Interviewer: The target is a GntR family transcriptional regulator from Methanomicrobiales: MKAYEHHEMLDAAIRLILEEGRITISVTGEEVSISLPRTRRLAEHLGIPHYYVLPHFAAMEKDGLIRRAERVGISTTSKGTDAIVSIIDQRYAGIFSERFPKKIIDLLREPPR

The starting nanobody is: QVQLQESGGGLVQPGGSLRLSCAASGFTISYHTMSWVRQAPGEGREWVSSITGRRGNTYYADSVKGRFTIARDNVKNTLYLLMDSLKSDDTAVYYCAREDHFEPGYDSWGQGTQVTVSS

Folding the sequences together gives this model.
């Protein structure tokens, strides 16, 4: 049974966001949060049972990368957004800029003051 | 390939000032919490200051508050430590370090730059 590292789970979430062409971003004060794909969609994308995904999300929450938000579902904390932006910059910069408006990209790079 | 290179250390009199630089390559510093950590002879490493990822919040050890300022230049991808009112107790090798996103601790370190405060 394969254990997923946090970076592998976040990378998979990014790939699914790019495939679906939708990203939901919430801005509260200076914090920018990214809504993650539903865990069932992520499990389907990874080709694994849903119950294998849930412990990895719980671990990411414990480590302060994500949180549950009523009415939004699961989204990143500031730490999680930094991690996602780092992965995008290293691996997906070109395709991300092609799929999403510059305004979105700029918000992820330089959050409001 | 992640690399961190410190510079700007030297010999300075008590009460003097220095600016340390840490040039980063292979990653964008504004996406990571970056820290200065120092090590005096015969001692363990001591956290000095941090600046958080994109939000840029700054934090300081009590021993340096009001005297040291952490800053960065995202265009040059460079971290700074501005040190004022230096004391002999500030004598150490100063390291630039990148915090790991996923586990506690640092995943990259520079080679260090020596700061010596003596009359």
């Amino acid at each position: 049974m394969k254990a997923y590292e946090h970076h592998e789970m976040l990378d998979a979430a990014i790939r699914l966001i790019l495939e679906e062409g939708r990203i939901t971003i919430s801005v509260t004060g200076e914090e920018v949060s990214i809504s993650l794909p539903r865990t069932r969609r992520l499990a389907e994308h990874l080709g694994i049972p849903h119950y294998y995904v849930l412990p990895h999300f719980a671990a990411m929450e414990k480590d302060g990368l994500i949180r549950r938000a009523e009415r939004v579902g699961i989204s990143t904390t500031s730490k999680g957004t930094d991690a996602i932006v780092s992965i995008i910059d290293q691996r997906y910069a070109g395709i991300f800029s092609e799929r999403f408006p510059k305004k979105i990209i700029d918000l992820l790079r330089e959050p409001p003051r | 390939q992640v690399q961190l290179q410190e510079s700007g250390g030297g010999l300075v009199q008590p009460g003097g000032s220095l600016r340390l630089s840490c040039a980063a390559s292979g990653f964008t510093i504004s996406y990571h919490t970056m820290s200065w950590v120092r090590q005096a002879p015969g001692e363990g490493r001591e956290w000095v200051s941090s600046i958080t990822g994109r939000r840029g919040n700054t934090y300081y050890a009590d021993s340096v508050k009001g005297r040291f300022t952490i800053a960065r230049d995202n265009v040059k991808n460079t971290l700074y430590l501005l040190m004022d009112s230096l004391k002999s107790d500030d004598t150490a090798v100063y390291y630039c370090a990148r915090e790991d996103h996923f586990e506690p601790g640092y995943d990259s370190w520079g080679q260090g730059t020596q700061v010596t405060v003596s009359s």

Designer: All structures and outcomes here are computed, not measured in experiments.

Interviewer: Numbering each chain sequentially, what does the binder swap R54I in CDR2 do?

Designer: It ranks lower than the start, which remains the parent for the next swap. Arg54 forms a salt bridge and a main-chain hydrogen bond with target Asp82. It also rests against the target's Thr81 and Pro111 and hydrogen-bonds to the backbone of its Leu108. Isoleucine cannot supply the charge or side-chain hydrogen bonds, which may be why this design has no reliable pose.

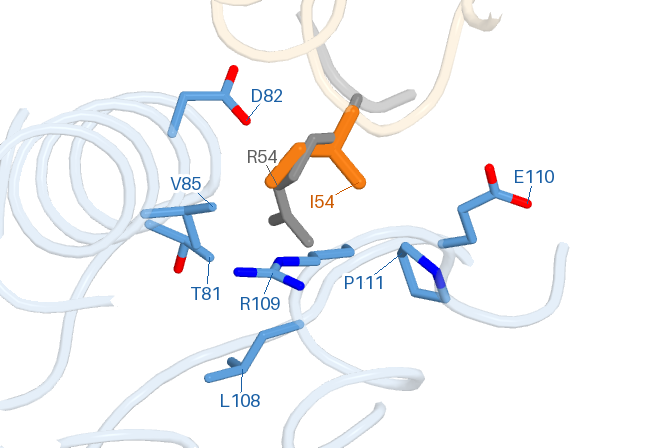
R54I near target Asp82 and Leu108, with the old side chain gray, the new one orange and target residues blue. Dashes in these pictures mark polar contacts in a single prediction; the description keeps to bonds found in a majority of the models.

Interviewer: And histidine there, R54H?

Designer: That comes out behind in the prediction, and its placement is uncertain. Histidine can form hydrogen bonds, but it is shorter and mostly neutral, so it is probably a poor partner for target Asp82.

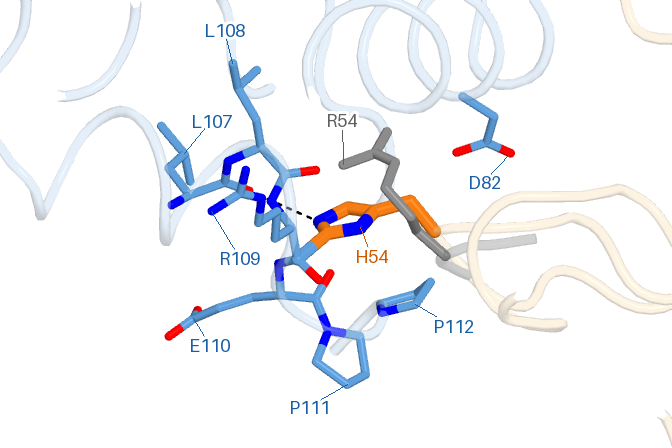
R54H beside target Asp82, Leu108 and Pro111.

Interviewer: What about H101W in CDR3?

Designer: It is expected to be a weaker binder. The parent's His101 lies against Ala83 on a target helix. Tryptophan's double ring may be hard to fit there, though the model settles on no arrangement that could confirm this.

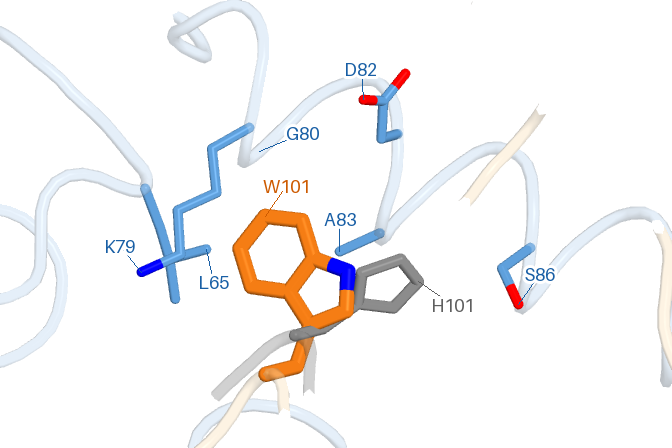
H101W laid onto the parent's pose, near target Asp82, Ala83 and Ser86.

Interviewer: How does T28D in CDR1 fare?

Designer: It is predicted to destabilize the complex. Binder Thr28 hydrogen-bonds to target Asp89. Aspartate removes the donor hydroxyl and would set one negative charge beside another. Repulsion is a plausible cause, although the new geometry is unresolved.

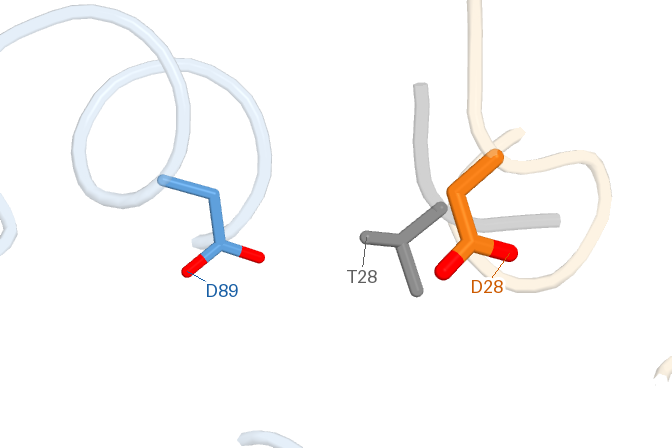
T28D next to target Asp89.

Interviewer: In the same loop, what happens with Y31F?

Designer: This design ranks higher and becomes the parent. Like the tyrosine, Phe31 lies across target Val85, Ser86, Asp89 and Arg109, so the ring seems sufficient for that packing. Elsewhere, the backbone of binder Gly26 gains a hydrogen bond to target Gln90, while binder Arg55 loses one to the backbone of target Glu30. The ring's own contacts do not explain the gain.

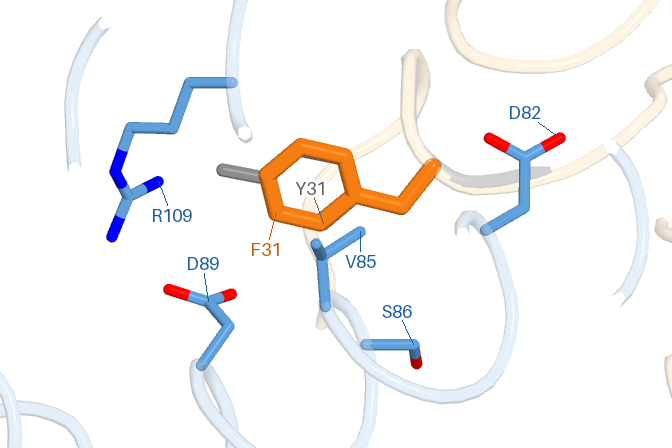
Y31F among target Val85, Ser86, Asp89 and Arg109.

Interviewer: And F31T at that position?

Designer: It comes out far behind in the prediction, with no dependable pose. Threonine is small and branched, and probably cannot cover the helical surface that phenylalanine spans between target Val85, Asp89 and Arg109. The parent keeps Phe31.

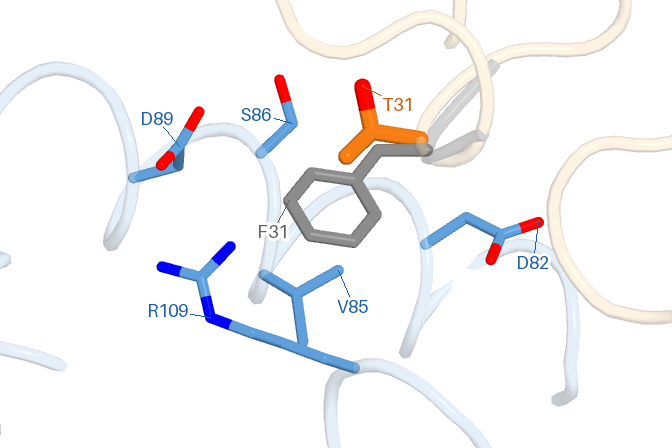
F31T laid onto the parent's pose, with target Val85, Asp89 and Arg109.

Interviewer: Back in CDR2, what does R54K give?

Designer: A much weaker binder is expected. Lysine keeps the positive charge, yet the nanobody is no longer placed with confidence. Arginine's flat guanidinium group donates hydrogen bonds in several directions, which may let it engage target Asp82 and the backbone of target Leu108 together. Charge alone appears insufficient.

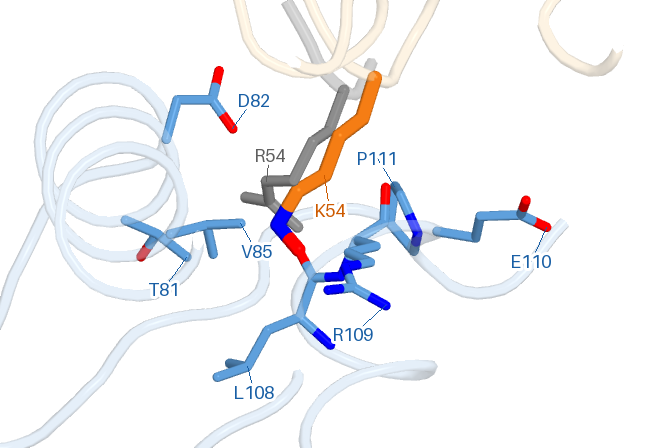
R54K near target Thr81, Asp82 and Leu108.

Interviewer: What about an aromatic ring there, R54Y?

Designer: That ranks far lower. Tyrosine offers bulk and a hydroxyl, but no salt bridge to target Asp82, and its rigid ring is unlikely to follow arginine's path between the target's Thr81 and Pro111. Its own contacts cannot be assigned.

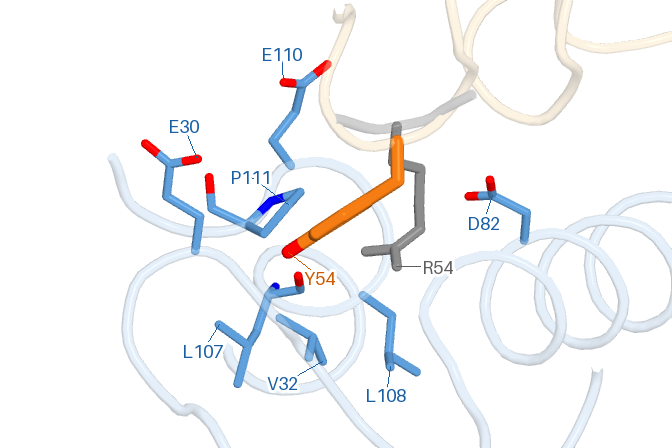
R54Y laid onto the parent's pose, near target Glu30, Asp82 and Pro111.

Interviewer: And a small residue, R54A?

Designer: The swap is predicted to destabilize the complex greatly, leaving no clear binding geometry. Alanine removes nearly all of the side chain and is unlikely to clash with anything. That suggests the losses at this position reflect missing arginine interactions more than crowding.

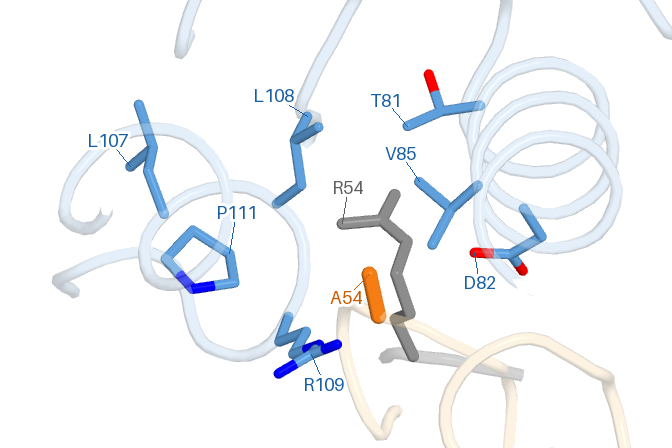
R54A beside target Thr81, Asp82 and Pro111.

Interviewer: How does H32L in CDR1 compare with the parent?

Designer: It falls far behind in the prediction. Binder His32 hydrogen-bonds to target Ser86, and leucine's hydrocarbon side chain cannot. The serine hydroxyl may be left without a partner, though the modelled arrangement is too uncertain to tell.

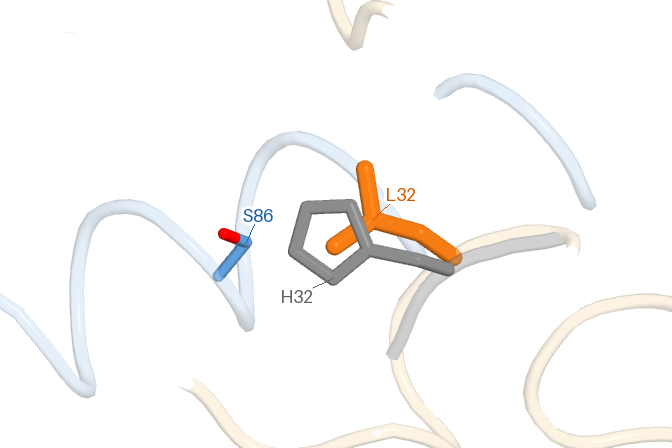
H32L laid onto the parent's pose, next to target Ser86.

Interviewer: What does F102L do in CDR3?

Designer: It ranks much lower, and no trustworthy pose emerges. Binder Phe102 nestles among target His6, His7, Leu10, Leu65 and Ala83, where distant parts of the target chain meet. Leucine is also hydrophobic, so the site seems to need the breadth or flatness of the ring as well.

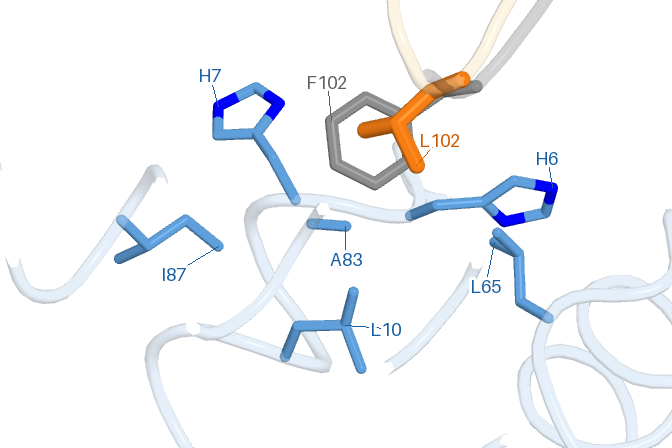
F102L among target His6, His7, Leu10, Leu65 and Ala83.

Interviewer: What about R55I in CDR2?

Designer: This one comes out far ahead in the prediction and is the new parent, with Phe31 retained. Arg55 has a salt bridge to Glu30 in a target loop. Ile55 gives that up, and its backbone hydrogen-bonds to target Arg113, while binder Phe102 loses contact with target Ala83. Perhaps removing a positive charge lets the target's Arg113 approach. A salt bridge in a model is therefore not always worth preserving.

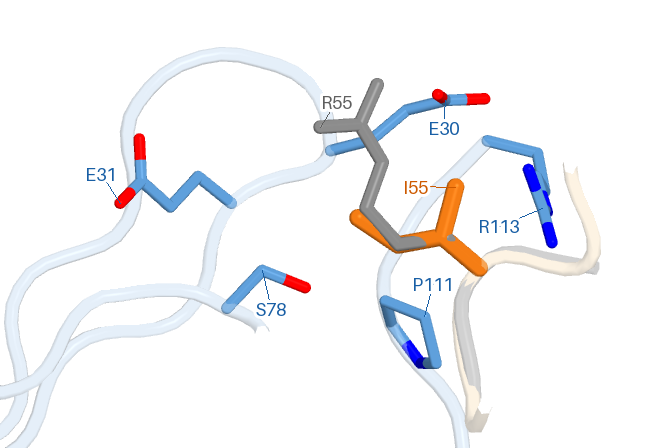
R55I near target Glu30, Ser78 and Arg113.

Interviewer: And its isomer, I55L?

Designer: The two rank about the same, so the parent keeps Ile55. Leu55 leans on target Glu30 and Pro111 instead of bonding to target Arg113. That hydrogen bond thus cannot be the whole advantage over arginine. What the two isomers share, an uncharged aliphatic side chain, may matter more.

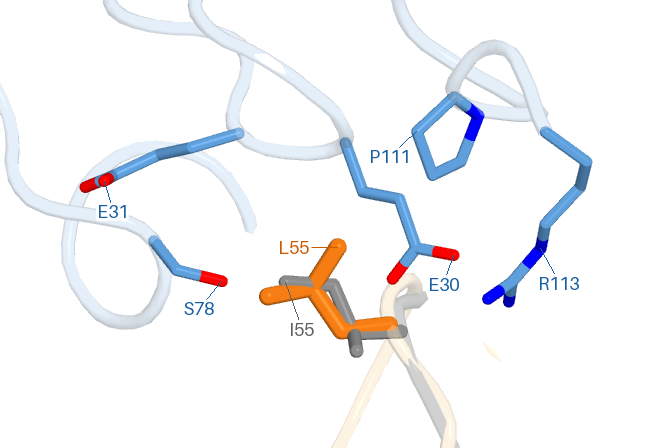
I55L beside target Glu30, Pro111 and Arg113.

Interviewer: On this parent, how does R54Q fare?

Designer: It is expected to be a far weaker binder. Here Arg54 keeps its bonds to target Asp82, hydrogen-bonds to the backbones of target Ser78 and Leu108, and touches target Thr81, Val85 and Pro111. Its own backbone also bonds to target Arg113. Glutamine is polar but shorter and neutral, so it probably cannot sustain this network, and the design is not reliably placed.

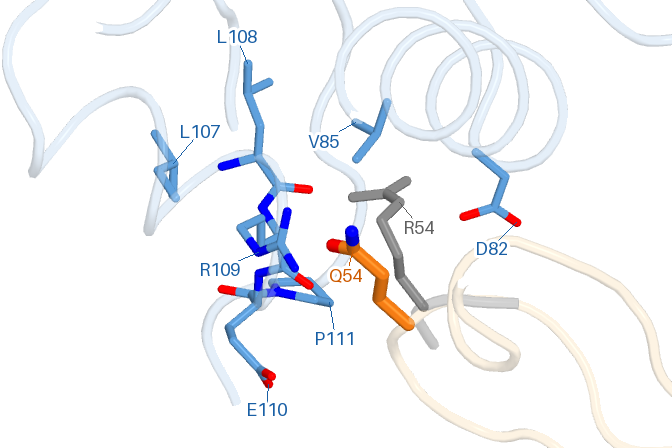
R54Q laid onto the parent's pose, near target Asp82, Val85 and Leu108.

Interviewer: What happens next door, with G53R?

Designer: That is predicted to destabilize the complex severely. Binder Gly53 only grazes target Asp82. There may be no room for a long side chain, however well its charge suits the aspartate, or the loop may need glycine's flexibility. Without a firm pose, these explanations cannot be separated.

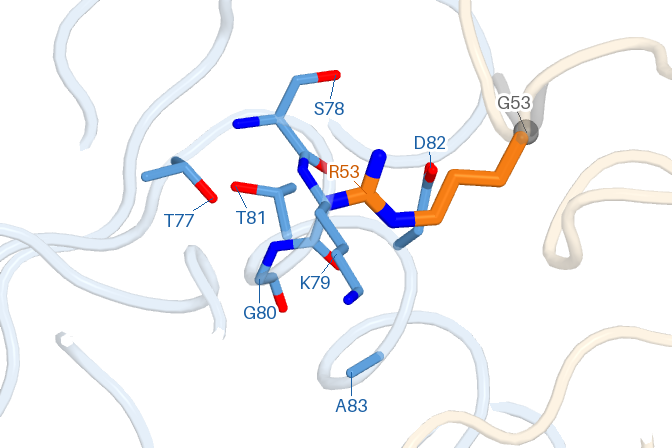
G53R laid onto the parent's pose, near target Ser78, Lys79 and Asp82.

Interviewer: And H101Y in CDR3?

Designer: It ranks far lower. In the parent, His101 sits against target Asp82 and Ala83. With Tyr101 the nanobody shifts: the residue meets target His7, Ala83, Ser86 and Ile87, and its backbone bonds to target Gln90.

CDR1 changes its contacts too. The backbones of binder Thr28 and Phe31 gain hydrogen bonds to target Asp89 and Ser86 respectively, and binder His32 gains one to that same aspartate. Lost are binder Gly26's bond to target Gln90, binder Thr28's original bond to target Asp89, and binder Phe31's packing against target Ser86. As with tryptophan, the larger ring may not fit the original arrangement, and the new contacts apparently do not compensate.

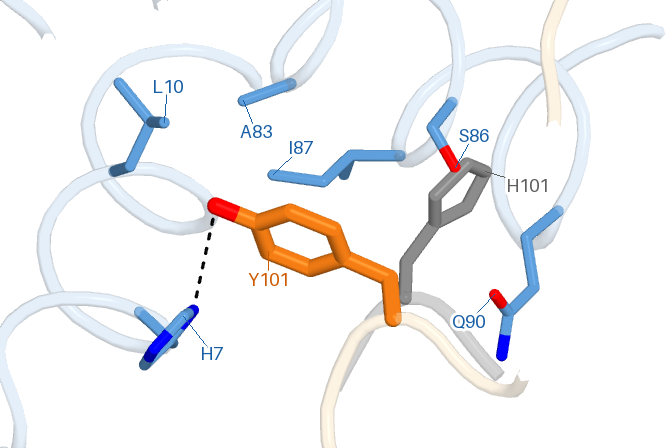
H101Y with the parent laid onto the new pose, near target His7, Ala83, Ile87 and Gln90.

Interviewer: What does E103K, also in CDR3, do?

Designer: It comes out ahead in the prediction and is carried forward. Neither Glu103 nor Lys103 touches the target consistently, but neighbouring binder Phe102 regains its contact with target Ala83. Reversing the charge might adjust the loop or improve longer-range electrostatics, though no direct contact explains the result.

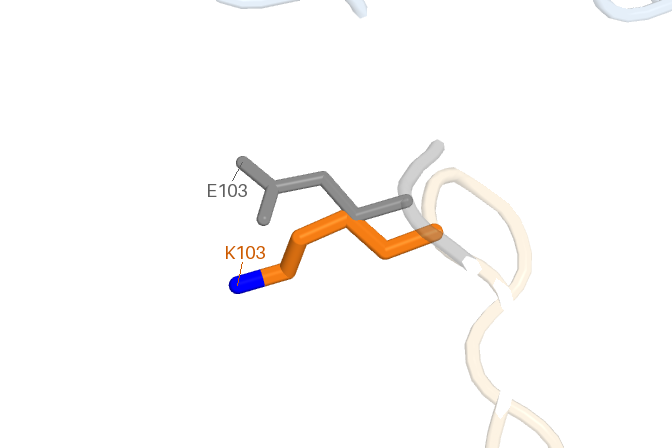
E103K, with no target residue close enough to be drawn.

Interviewer: Which design is best overall?

Designer: The one combining Y31F, R55I and E103K, which ranks far higher than the start and has a confidently predicted interface: QVQLQESGGGLVQPGGSLRLSCAASGFTISFHTMSWVRQAPGEGREWVSSITGRIGNTYYADSVKGRFTIARDNVKNTLYLLMDSLKSDDTAVYYCAREDHFKPGYDSWGQGTQVTVSS

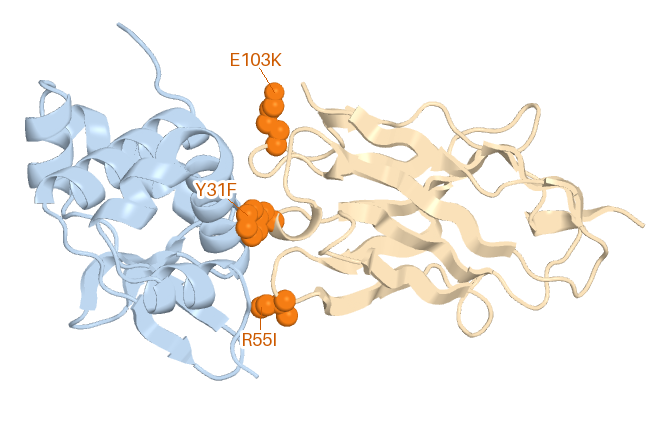
The final complex, with the target pale blue, the binder pale orange and the side chains changed by Y31F, R55I and E103K as orange spheres.

Interviewer: So what does this target want from a binder?

Designer: The predictions favor a binder whose loops gather on the target's helical stretch from Thr81 to Gln90. In CDR2, they favor Arg54 paired with target Asp82, since every replacement tried ranks lower, even lysine. They favor phenylalanine at binder position 31, across target Val85, Ser86, Asp89 and Arg109, and at binder position 102, among target His6, His7, Leu10, Leu65 and Ala83. Binder Thr28, His32 and the Gly26 backbone add hydrogen bonds to target Asp89, Ser86 and Gln90 respectively.

Around that core, the predictions prefer a binder with glycine at 53, histidine at 101, isoleucine or leucine over arginine at 55, and lysine over glutamate at 103. They disfavor shrinking either phenylalanine, enlarging the ring at 101, putting leucine in place of the polar His32, or facing target Asp89 with another acid.